The binder covers a patch of helices and loops on a putative nitrogen regulatory IIA protein (enzyme IIA-Ntr) from Lentisphaera. This surface mixes aromatic and aliphatic side chains with several charged ones. The binder is an antibody Fv whose residues are marked VH or VL, and numbering runs sequentially along each chain. All structures and changes in binding described here are computed predictions, with no measurement to confirm them.

Target: MNLINYIDRQRVIFLEANEINSALEEMVEASREKVNNSDNFLQALINREELMSTGFGFGIAYPHAKTPDIDEFFITIGISKAGIDWKSFDQKDAQLIFMIGGPDGQQDIYLKLLAGLSSFLKNSQLHDQLTNFCEDIDSFYQFIVKNLN

Starting design and first reference: VH: EVQLVESGPALVKPTQTLTLTCSFSGFSLSKLFSNFSWIRQPPGKALEWLALISTIDGAEYITYSSSLKTRLTISKDTSKSQVVLTMTNMDPVDTATYYCARGRGLSTLLLFLFDLWGRGTLVTVSS VL: QPVLTQPPSASGTPGQRVTISCSGSSSSLGFGIISWYQQVPGTAPKLLIYGNNIRPSGVPDRFSGSKSATSASLAISGLQSEDEADYYCAATDISLGSSVVFGGGTKLTVL

Folding the sequences together gives this model.
């Protein structure tokens, strides 16, 4: 599974929100070309967060949901300079958010994406460099392209 | 009260199939999230993880210890509040205390910790 | 499958600080998340530390955990006789994160 195939520089944005639902709204808006009904996808993301937080820890979160309103899996990346309380086990605010959207069904692809992202986050030095990435989105994107290939 | 209780035979002969049942009470399984493992410990030796059955975002998946996967089967019966492990072709080296444990994800997937353990059941494999 | 290595034994006297190490490859301990389990002889293991350094409710604050890229450590300050037990580190294998690796265990003796 090559995660870079699901990422696009146009869906890498700085977030202005200071709480989860507002951050998800910004990220869904940045993803509108991939989503046929943005309100449904946003609600699916919110519903998923309420079941169990998607805070990874180490300043990272990965909200995710599937909906019939999406034709192809995609990843949108949000960067929060101030950080957002994503209810992570280590109580650190999330500064780097990997939002995953996809169609209903295709459960094997969905699980492979979640596993690939989790493996990348566990093996990269990403959390050590979060401050630098919050200042330079192009440098972050180049790091991602280099490490997800 | 929340608990896990292992049950099964105390004595098994070599080549026989072991079936262990973990009964849980005091909590219900979520249709979206659950995680259970079997772990064993030979007398005087280290803990060894055997198998995991989980439900994550409504999908079930199962993983086995790579060295034992051809001998193991794990299943879950939510209506009976049970998780079952079957291990084929038992050998004296499989003599151990077998534990059932509930896994808890810290955030979502892939970060499991065992926050609830049964008391264990000793299985001796001998002729 | 990754291996987590612990010293087979450790010892101390009451009041001392004792440290138990857990070493592994970067695939199991890099950004990995370590938990620690205490097992009093004849009983089931008990979760002692999770998320590298977090204590569950009910675990005394004299227990602490830390982690670097390839090593994790459990520290017990103010050692007490009831701390005599076996201690296991554990990490999740990072493939689907679905398997768990335990260290070999450390028998702690309180002299």
């Amino acid at each position: 599974m090559n995660l870079i195939n699901y990422i696009d520089r146009q869906r890498v944005i700085f977030l202005e929100a200071n709480e989860i639902n507002s951050a998800l709204e910004e990220m869904v808006e940045a993803s509108r070309e991939k989503v046929n009904n943005s309100d449904n996808f946003l609600q699916a993301l919110i519903n998923r967060e309420e079941l169990m937080s998607t805070g990874f820890g180490f300043g990272i979160a990965y909200p995710h949901a599937k909906t019939p309103d999406i034709d192809e899996f995609f990843i949108t990346i949000g960067i929060s300079k101030a950080g957002i309380d994503w209810k992570s086990f280590d109580q650190k605010d999330a500064q780097l958010i990997f939002m995953i959207g996809g169609p209903d069904g295709q459960q094997d692809i969905y699980l492979k994406l979640l596993a690939g992202l989790s493996s990348f986050l566990k093996n990269s030095q990403l959390h050590d460099q979060l401050t630098n990435f919050c200042e330079d989105i192009d440098s972050f994107y180049q790091f991602i392209v280099k490490n997800l290939n | 009260e929340v608990q896990l209780v292992e049950s099964g035979p105390a004595l098994v002969k070599p080549t026989q199939t072991l079936t262990l049942t973990c009964s849980f009470s005091g909590f219900s399984l979520s249709k979206l999230f659950s995680n259970f493992s079997w772990i064993r410990q030979p007398p005087g030796k280290a803990l060894e993880w055997l198998a995991l059955i989980s439900t994550i975002d409504g999908a079930e998946y199962i993983t086995y210890s790579s060295s034992l996967k051809t001998r193991l089967t794990i299943s879950k019966d939510t209506s009976k509040s049970q998780v079952v492990l079957t291990m084929t072709n038992m050998d004296p080296v499989d003599t151990a205390t077998y534990y059932c444990a509930r896994g808890r994800g810290l955030s979502t997937l892939l970060l499991f910790l065992f926050d609830l353990w049964g008391r264990g059941t000793l299985v001796t494999v001998s002729s | 499958q990754p291996v987590l290595t612990q010293p087979p034994s450790a010892s101390g006297t009451p009041g001392q600080r004792v440290t138990i190490s857990c070493s592994g490859s970067s695939s199991s301990l890099g950004f990995g998340i370590i938990s620690w389990y205490q097992q009093v002889p004849g009983t089931a293991p008990k979760l002692l530390i999770y998320g590298n350094n977090i204590r569950p409710s009910g675990v005394p604050d004299r227990f602490s955990g830390s982690k670097s890229a390839t090593s994790a450590s459990l520290a017990i300050s103010g050692l007490q006789s009831e701390d005599e037990a076996d201690y296991y580190c554990a990490a999740t294998d990072i493939s689907l994160g679905s398997s768990v690796v335990f260290g070999g265990g450390t028998k702690l003796t309180v002299l």

## VH L110K

With VH L110K in CDR-H3, computed binding goes down sharply. The leucine has no steady target contact, yet the lysine variant cannot be placed reliably on the target. Lost contacts do not explain this; a charge may be poorly tolerated in this hydrophobic stretch of loop.

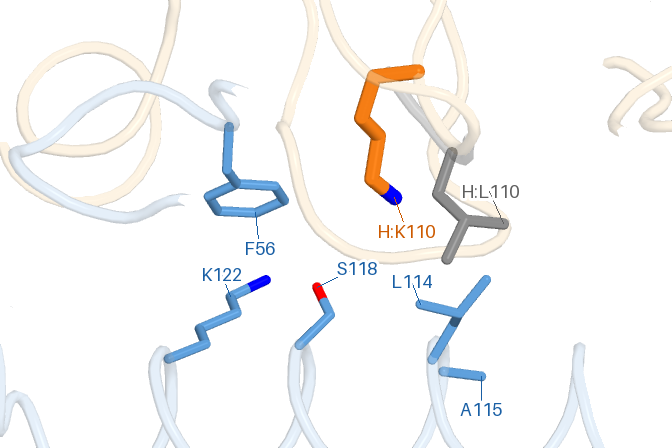
VH L110K, with the old side chain gray, the new one orange, and target residues including Phe56, Leu114 and Lys122 blue. Dashes in these pictures mark polar contacts in a single prediction; only those that persist from model to model count as bonds in the text.

## VH G105L with VL G30R and I94P

Together, VH G105L, VL G30R and VL I94P come out far ahead in the prediction, and the variant becomes the reference. Neither glycine has a steady contact, whereas VH Leu105 rests against target Met52, and VL Arg30 hydrogen-bonds to target Ser124 and forms a salt bridge with Asp128. VL position 94 trades target Lys122 for Phe56, a suitable partner for a proline ring.

Elsewhere, VH Thr108 gains a backbone hydrogen bond with target Ser53, VH Leu111 replaces VH Leu106 against target Phe89, and VH Leu32 leaves target Leu51. No single substitution can be credited.

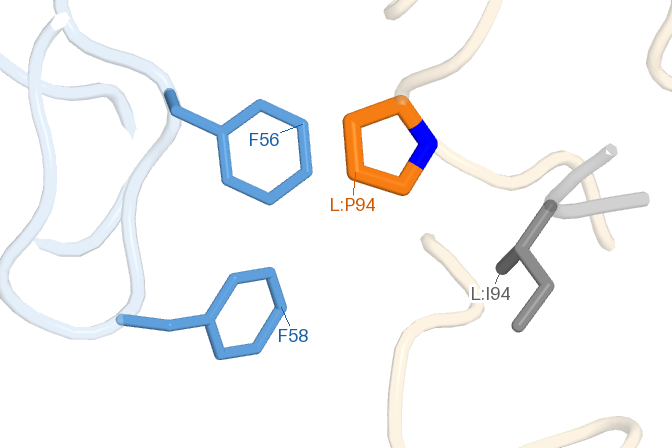
VL I94P beside target Phe56 and Phe58, with the old binder laid onto the new pose.

## VH S107N

The predicted effect of VH S107N is negative. The serine only grazes target Met52, Ser53, Gly55 and Tyr62. Asparagine adds a hydrogen bond to the backbone of target Phe56, but neighbouring VH Thr108 loses its bonds to target Ser53, apparently a poor trade.

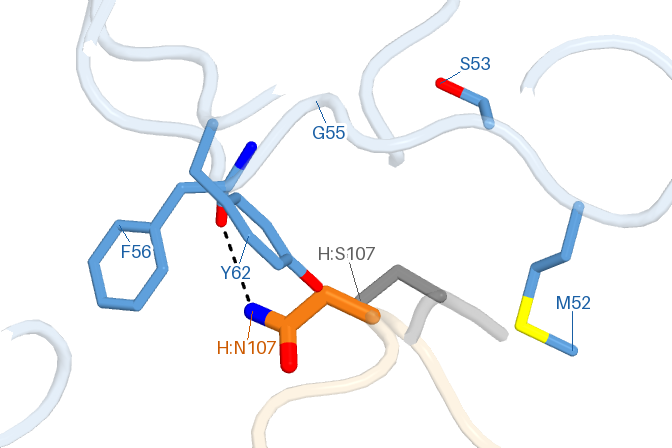
VH S107N among target Met52, Ser53, Gly55, Phe56 and Tyr62.

## VH F33L

VH F33L, in CDR-H1, is expected to reduce affinity greatly. Phenylalanine lies against target Arg48 and Met52, while leucine keeps Met52 and exchanges Arg48 for Leu51. VH Thr108 also loses target Ser53, and VH Leu111 loses target Phe89. The flat ring may suit the arginine better and help position CDR-H3.

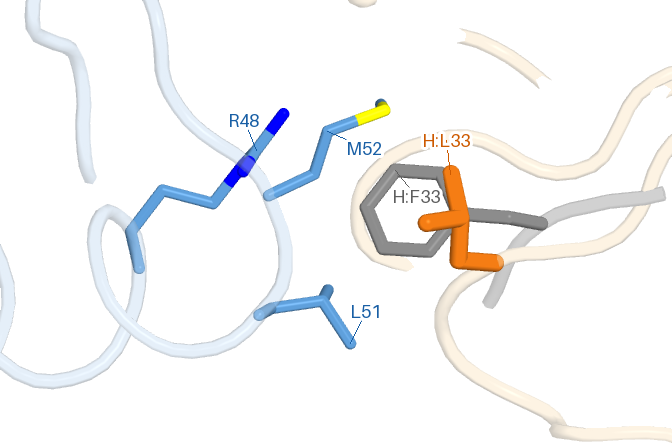
VH F33L beside target Arg48, Leu51 and Met52.

## VH L109R with VL R30Q and L96N

Combining VH L109R, VL R30Q and VL L96N puts the variant far behind in the prediction, with no dependable binding mode. In the reference, VH Leu109 meets target Tyr62 through packing and a backbone hydrogen bond, VL Leu96 covers target Leu114 and Ala115, and VL Arg30 pairs with target Asp128. Making either leucine polar, or removing the salt bridge, could contribute.

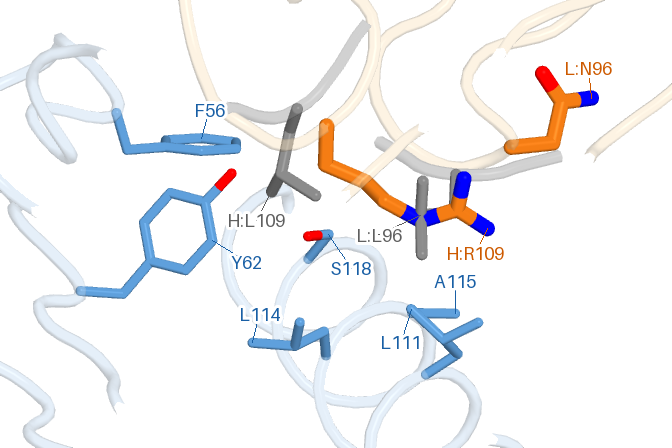
VH L109R and VL L96N with target residues including Tyr62, Leu114 and Ala115.

## VH L109K

Computed binding drops steeply with VH L109K alone. The leucine's contact with target Tyr62 gives way to an uncertain placement of the whole binder. Lysine probably costs too much to desolvate here, which would also fit the arginine variant.

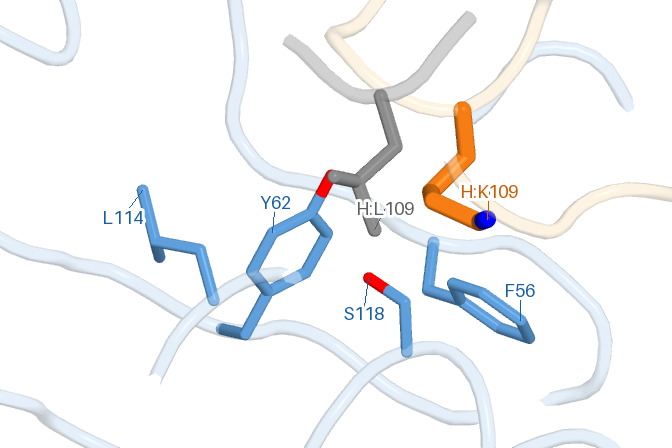
VH L109K near target Phe56, Tyr62, Leu114 and Ser118.

## VH D57Q and A59T with VL F31E

VH D57Q, VH A59T and VL F31E have a strongly negative predicted effect and leave no convincing complex. In the reference, VH Asp57 forms a salt bridge with target Arg48 and hydrogen bonds with His64 and Tyr110. VH Ala59 fits against target Gln107 and Leu111, and VL Phe31 against target Phe58, Lys122, Ser124 and His127. The lost charge, added bulk and lost ring are all plausible causes.

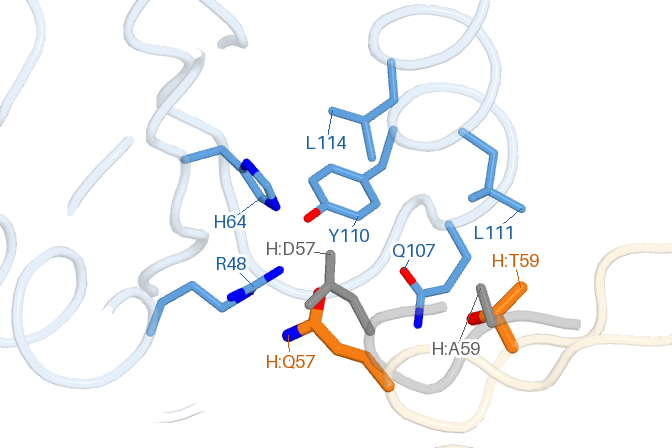
VH D57Q and A59T, laid onto the earlier design's pose, near target Arg48, His64, Gln107, Tyr110 and Leu111.

## VL R30G and P94I

Restoring two starting residues through VL R30G and P94I is expected to reduce affinity. Glycine gives up target Ser124 and Asp128, and isoleucine returns to target Lys122 in place of Phe56. The bonds from VH Thr108 to target Ser53 also disappear, although some hydrophobic contacts return. Because VH Leu105 remains, this supports the two VL substitutions as a pair without separating them.

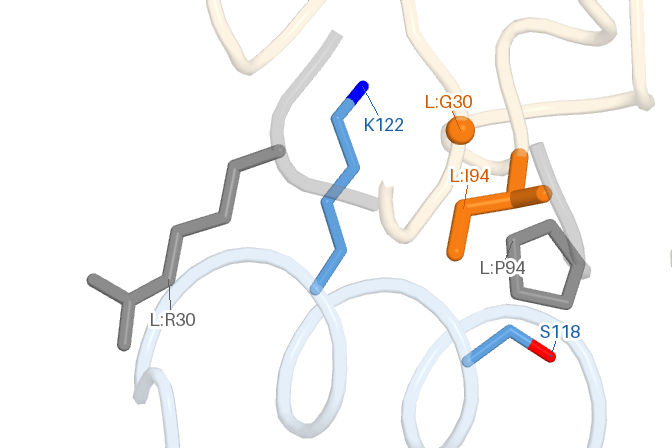
VL P94I and R30G with target Ser118 and Lys122, the old binder laid onto the new pose.

## VH T108Q and L109P with VL S95L

The variant carrying VH T108Q, VH L109P and VL S95L comes out behind in the prediction. VH Thr108 hydrogen-bonds to target Arg48 and Ser53 and nestles against Tyr62 and His64, whereas glutamine makes only glancing contacts. VH Pro109 touches target Phe56 and Tyr62 but loses the backbone hydrogen bond to the latter. VL Leu95 adds contact with target Ser119 while forfeiting the serine's hydrogen bond to target Lys122. The added packing seems not to repay the lost polar bonds.

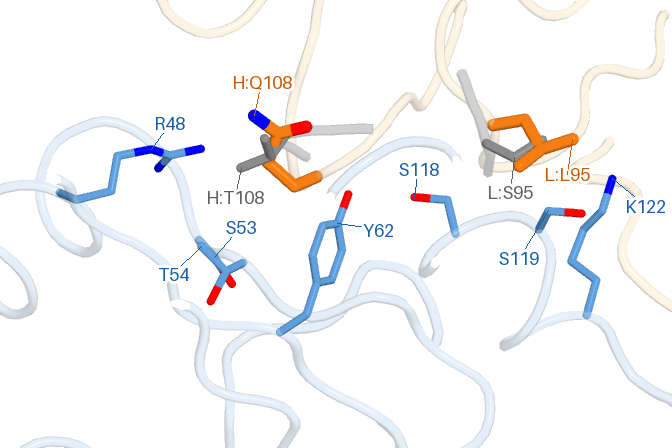
VH T108Q and VL S95L with target residues including Arg48, Ser53, Tyr62, Ser119 and Lys122.

## VH D57G and T108P with VL D93L

Computed binding goes far down with VH D57G, VH T108P and VL D93L, and the binder's position becomes uncertain. The substitutions remove two salt bridges, VH Asp57 to target Arg48 and VL Asp93 to target Lys122. Proline also lacks the hydroxyl and backbone NH that threonine offers. The individual costs are unresolved.

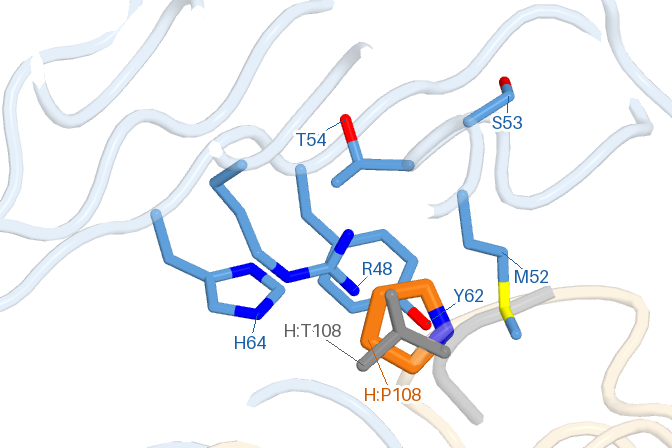
VH T108P among target residues including Arg48, Ser53, Tyr62 and His64.

## VH S107N with VL G32Y

Pairing VH S107N with VL G32Y is expected to enhance affinity, and both enter the reference. VH Asn107 now hydrogen-bonds to the backbone of target Gly55, and the VL Leu96 backbone gains a bond to target Ser118. Since the asparagine alone is unfavorable, VL Tyr32 makes the difference in this pairing. It has no steady target contact, so it may act by shaping the loops.

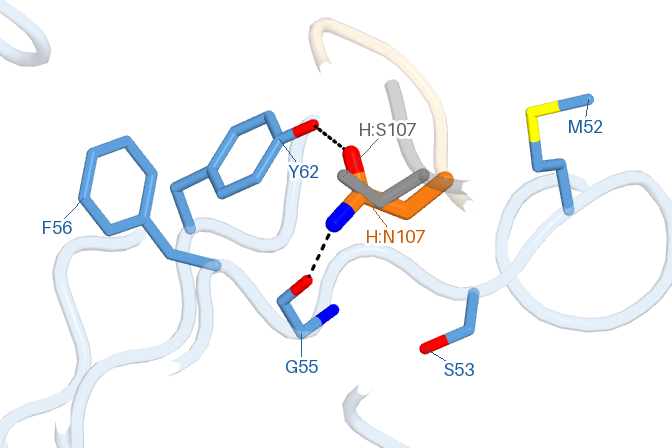
VH S107N with target Met52, Ser53, Gly55, Phe56 and Tyr62.

## VH F33L and L110A with VL F31M

For VH F33L, VH L110A and VL F31M together, the predicted effect is large and negative. VH position 33 loses target Arg48, VH position 110 loses the contact it now has with target Phe56, and VL Met31 retains only target Phe58 and His127. The bond from VH Asn107 to target Gly55 goes too. The smaller side chains probably leave the interface underfilled.

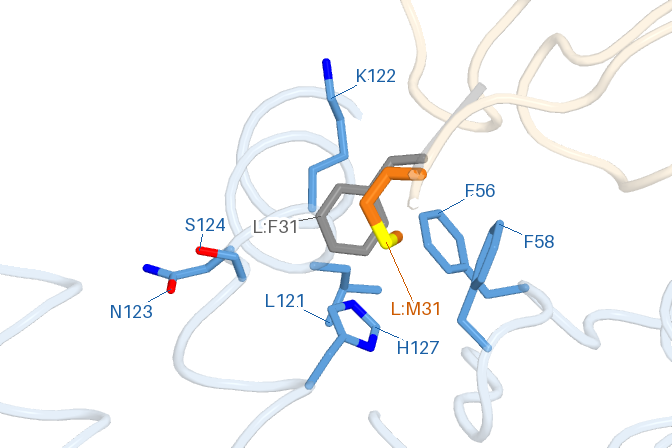
VL F31M beside target residues including Phe58, Lys122, Asn123, Ser124 and His127.

## VL F31P, G51S and L96F

VL F31P, G51S and L96F leave the variant far behind in the prediction. Proline loses all the phenylalanine's contacts. VL Ser51 settles against target Phe89, while VL Phe96 keeps target Ala115 and Ser118 but loses Leu111. VH Asp57 and Asn107 also lose their respective bonds to target Tyr110 and Gly55, suggesting a disturbance across both chains.

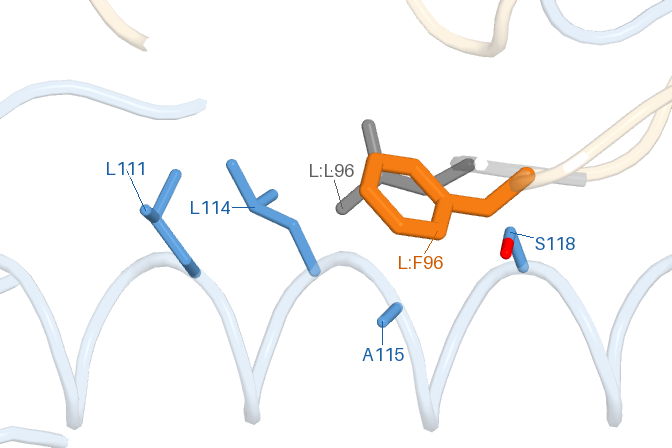
VL L96F beside target Leu111, Leu114, Ala115 and Ser118.

## VH L105S with VL F31P

A large reduction in affinity is expected from VH L105S with VL F31P. Serine merely brushes target Met52, where leucine packs, and proline retains only target Lys122. Both changes remove nonpolar contact. A second steep fall with VL Pro31 points toward the missing ring, though neither variant isolates it.

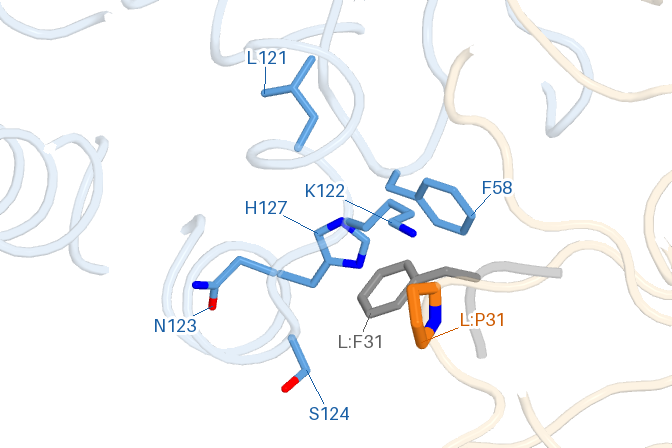
VL F31P near target residues including Phe58, Lys122 and His127.

## VH S54A

With VH S54A in CDR-H2, computed binding goes up, and the substitution is kept. Neither side chain contacts the target steadily. Elsewhere, VH Leu109 gains target Phe56 and VH Thr108 loses its packing against target His64. These shifts do not clearly explain the gain, which is presumably indirect.

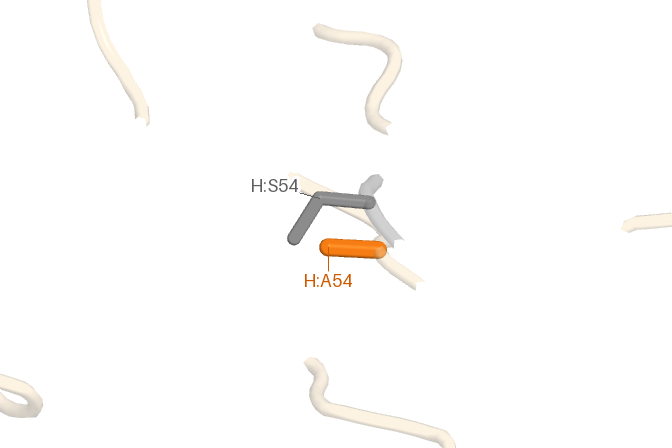
VH S54A, with no target residue close enough to be drawn.

## Final design and target preferences

This last variant is the best overall and comes out far ahead of the start in the prediction, with a confidently modelled interface. It carries VH S54A, G105L and S107N with VL G30R, G32Y and I94P.

Final design: VH: EVQLVESGPALVKPTQTLTLTCSFSGFSLSKLFSNFSWIRQPPGKALEWLALIATIDGAEYITYSSSLKTRLTISKDTSKSQVVLTMTNMDPVDTATYYCARGRLLNTLLLFLFDLWGRGTLVTVSS VL: QPVLTQPPSASGTPGQRVTISCSGSSSSLRFYIISWYQQVPGTAPKLLIYGNNIRPSGVPDRFSGSKSATSASLAISGLQSEDEADYYCAATDPSLGSSVVFGGGTKLTVL

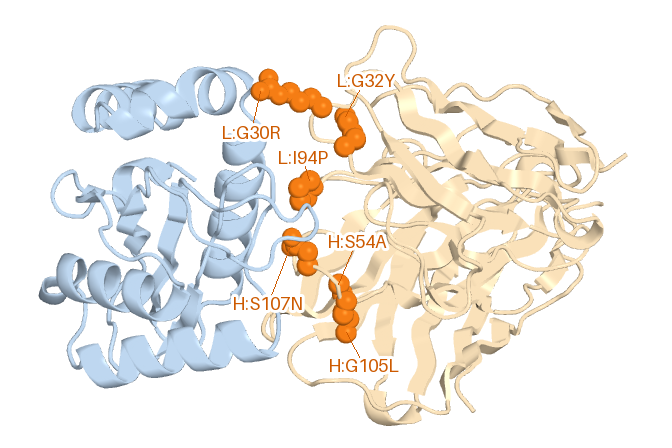
The final complex, with the target pale blue, the binder pale orange, and side chains that differ from the start as orange spheres.

The predictions favor aromatic rings at VH 33, against target Arg48, Leu51 and Met52, and at VL 31, against target Phe58, Lys122 and His127. They also favor nonpolar cover: VH Leu109 and Leu110 and VL Pro94 over the target's Phe56, Phe58, Tyr62 and Phe89, and VL Leu96 over target Leu111, Leu114 and Ala115.

The preferred designs match three charges, pairing VH Asp57 with target Arg48, VL Asp93 with target Lys122, and VL Arg30 with target Asp128. They keep small hydroxyl side chains at VH 108 and VL 95, leucine at VH 105 and alanine at VH 54. VH Asn107 is favored only alongside VL Tyr32.

The clearest choices to avoid are lysine at VH 109 or 110 and leucine at VH 33, each predicted to be costly alone. Removing the VL 31 ring or the paired charges is also disfavored, though that evidence comes only from combined substitutions.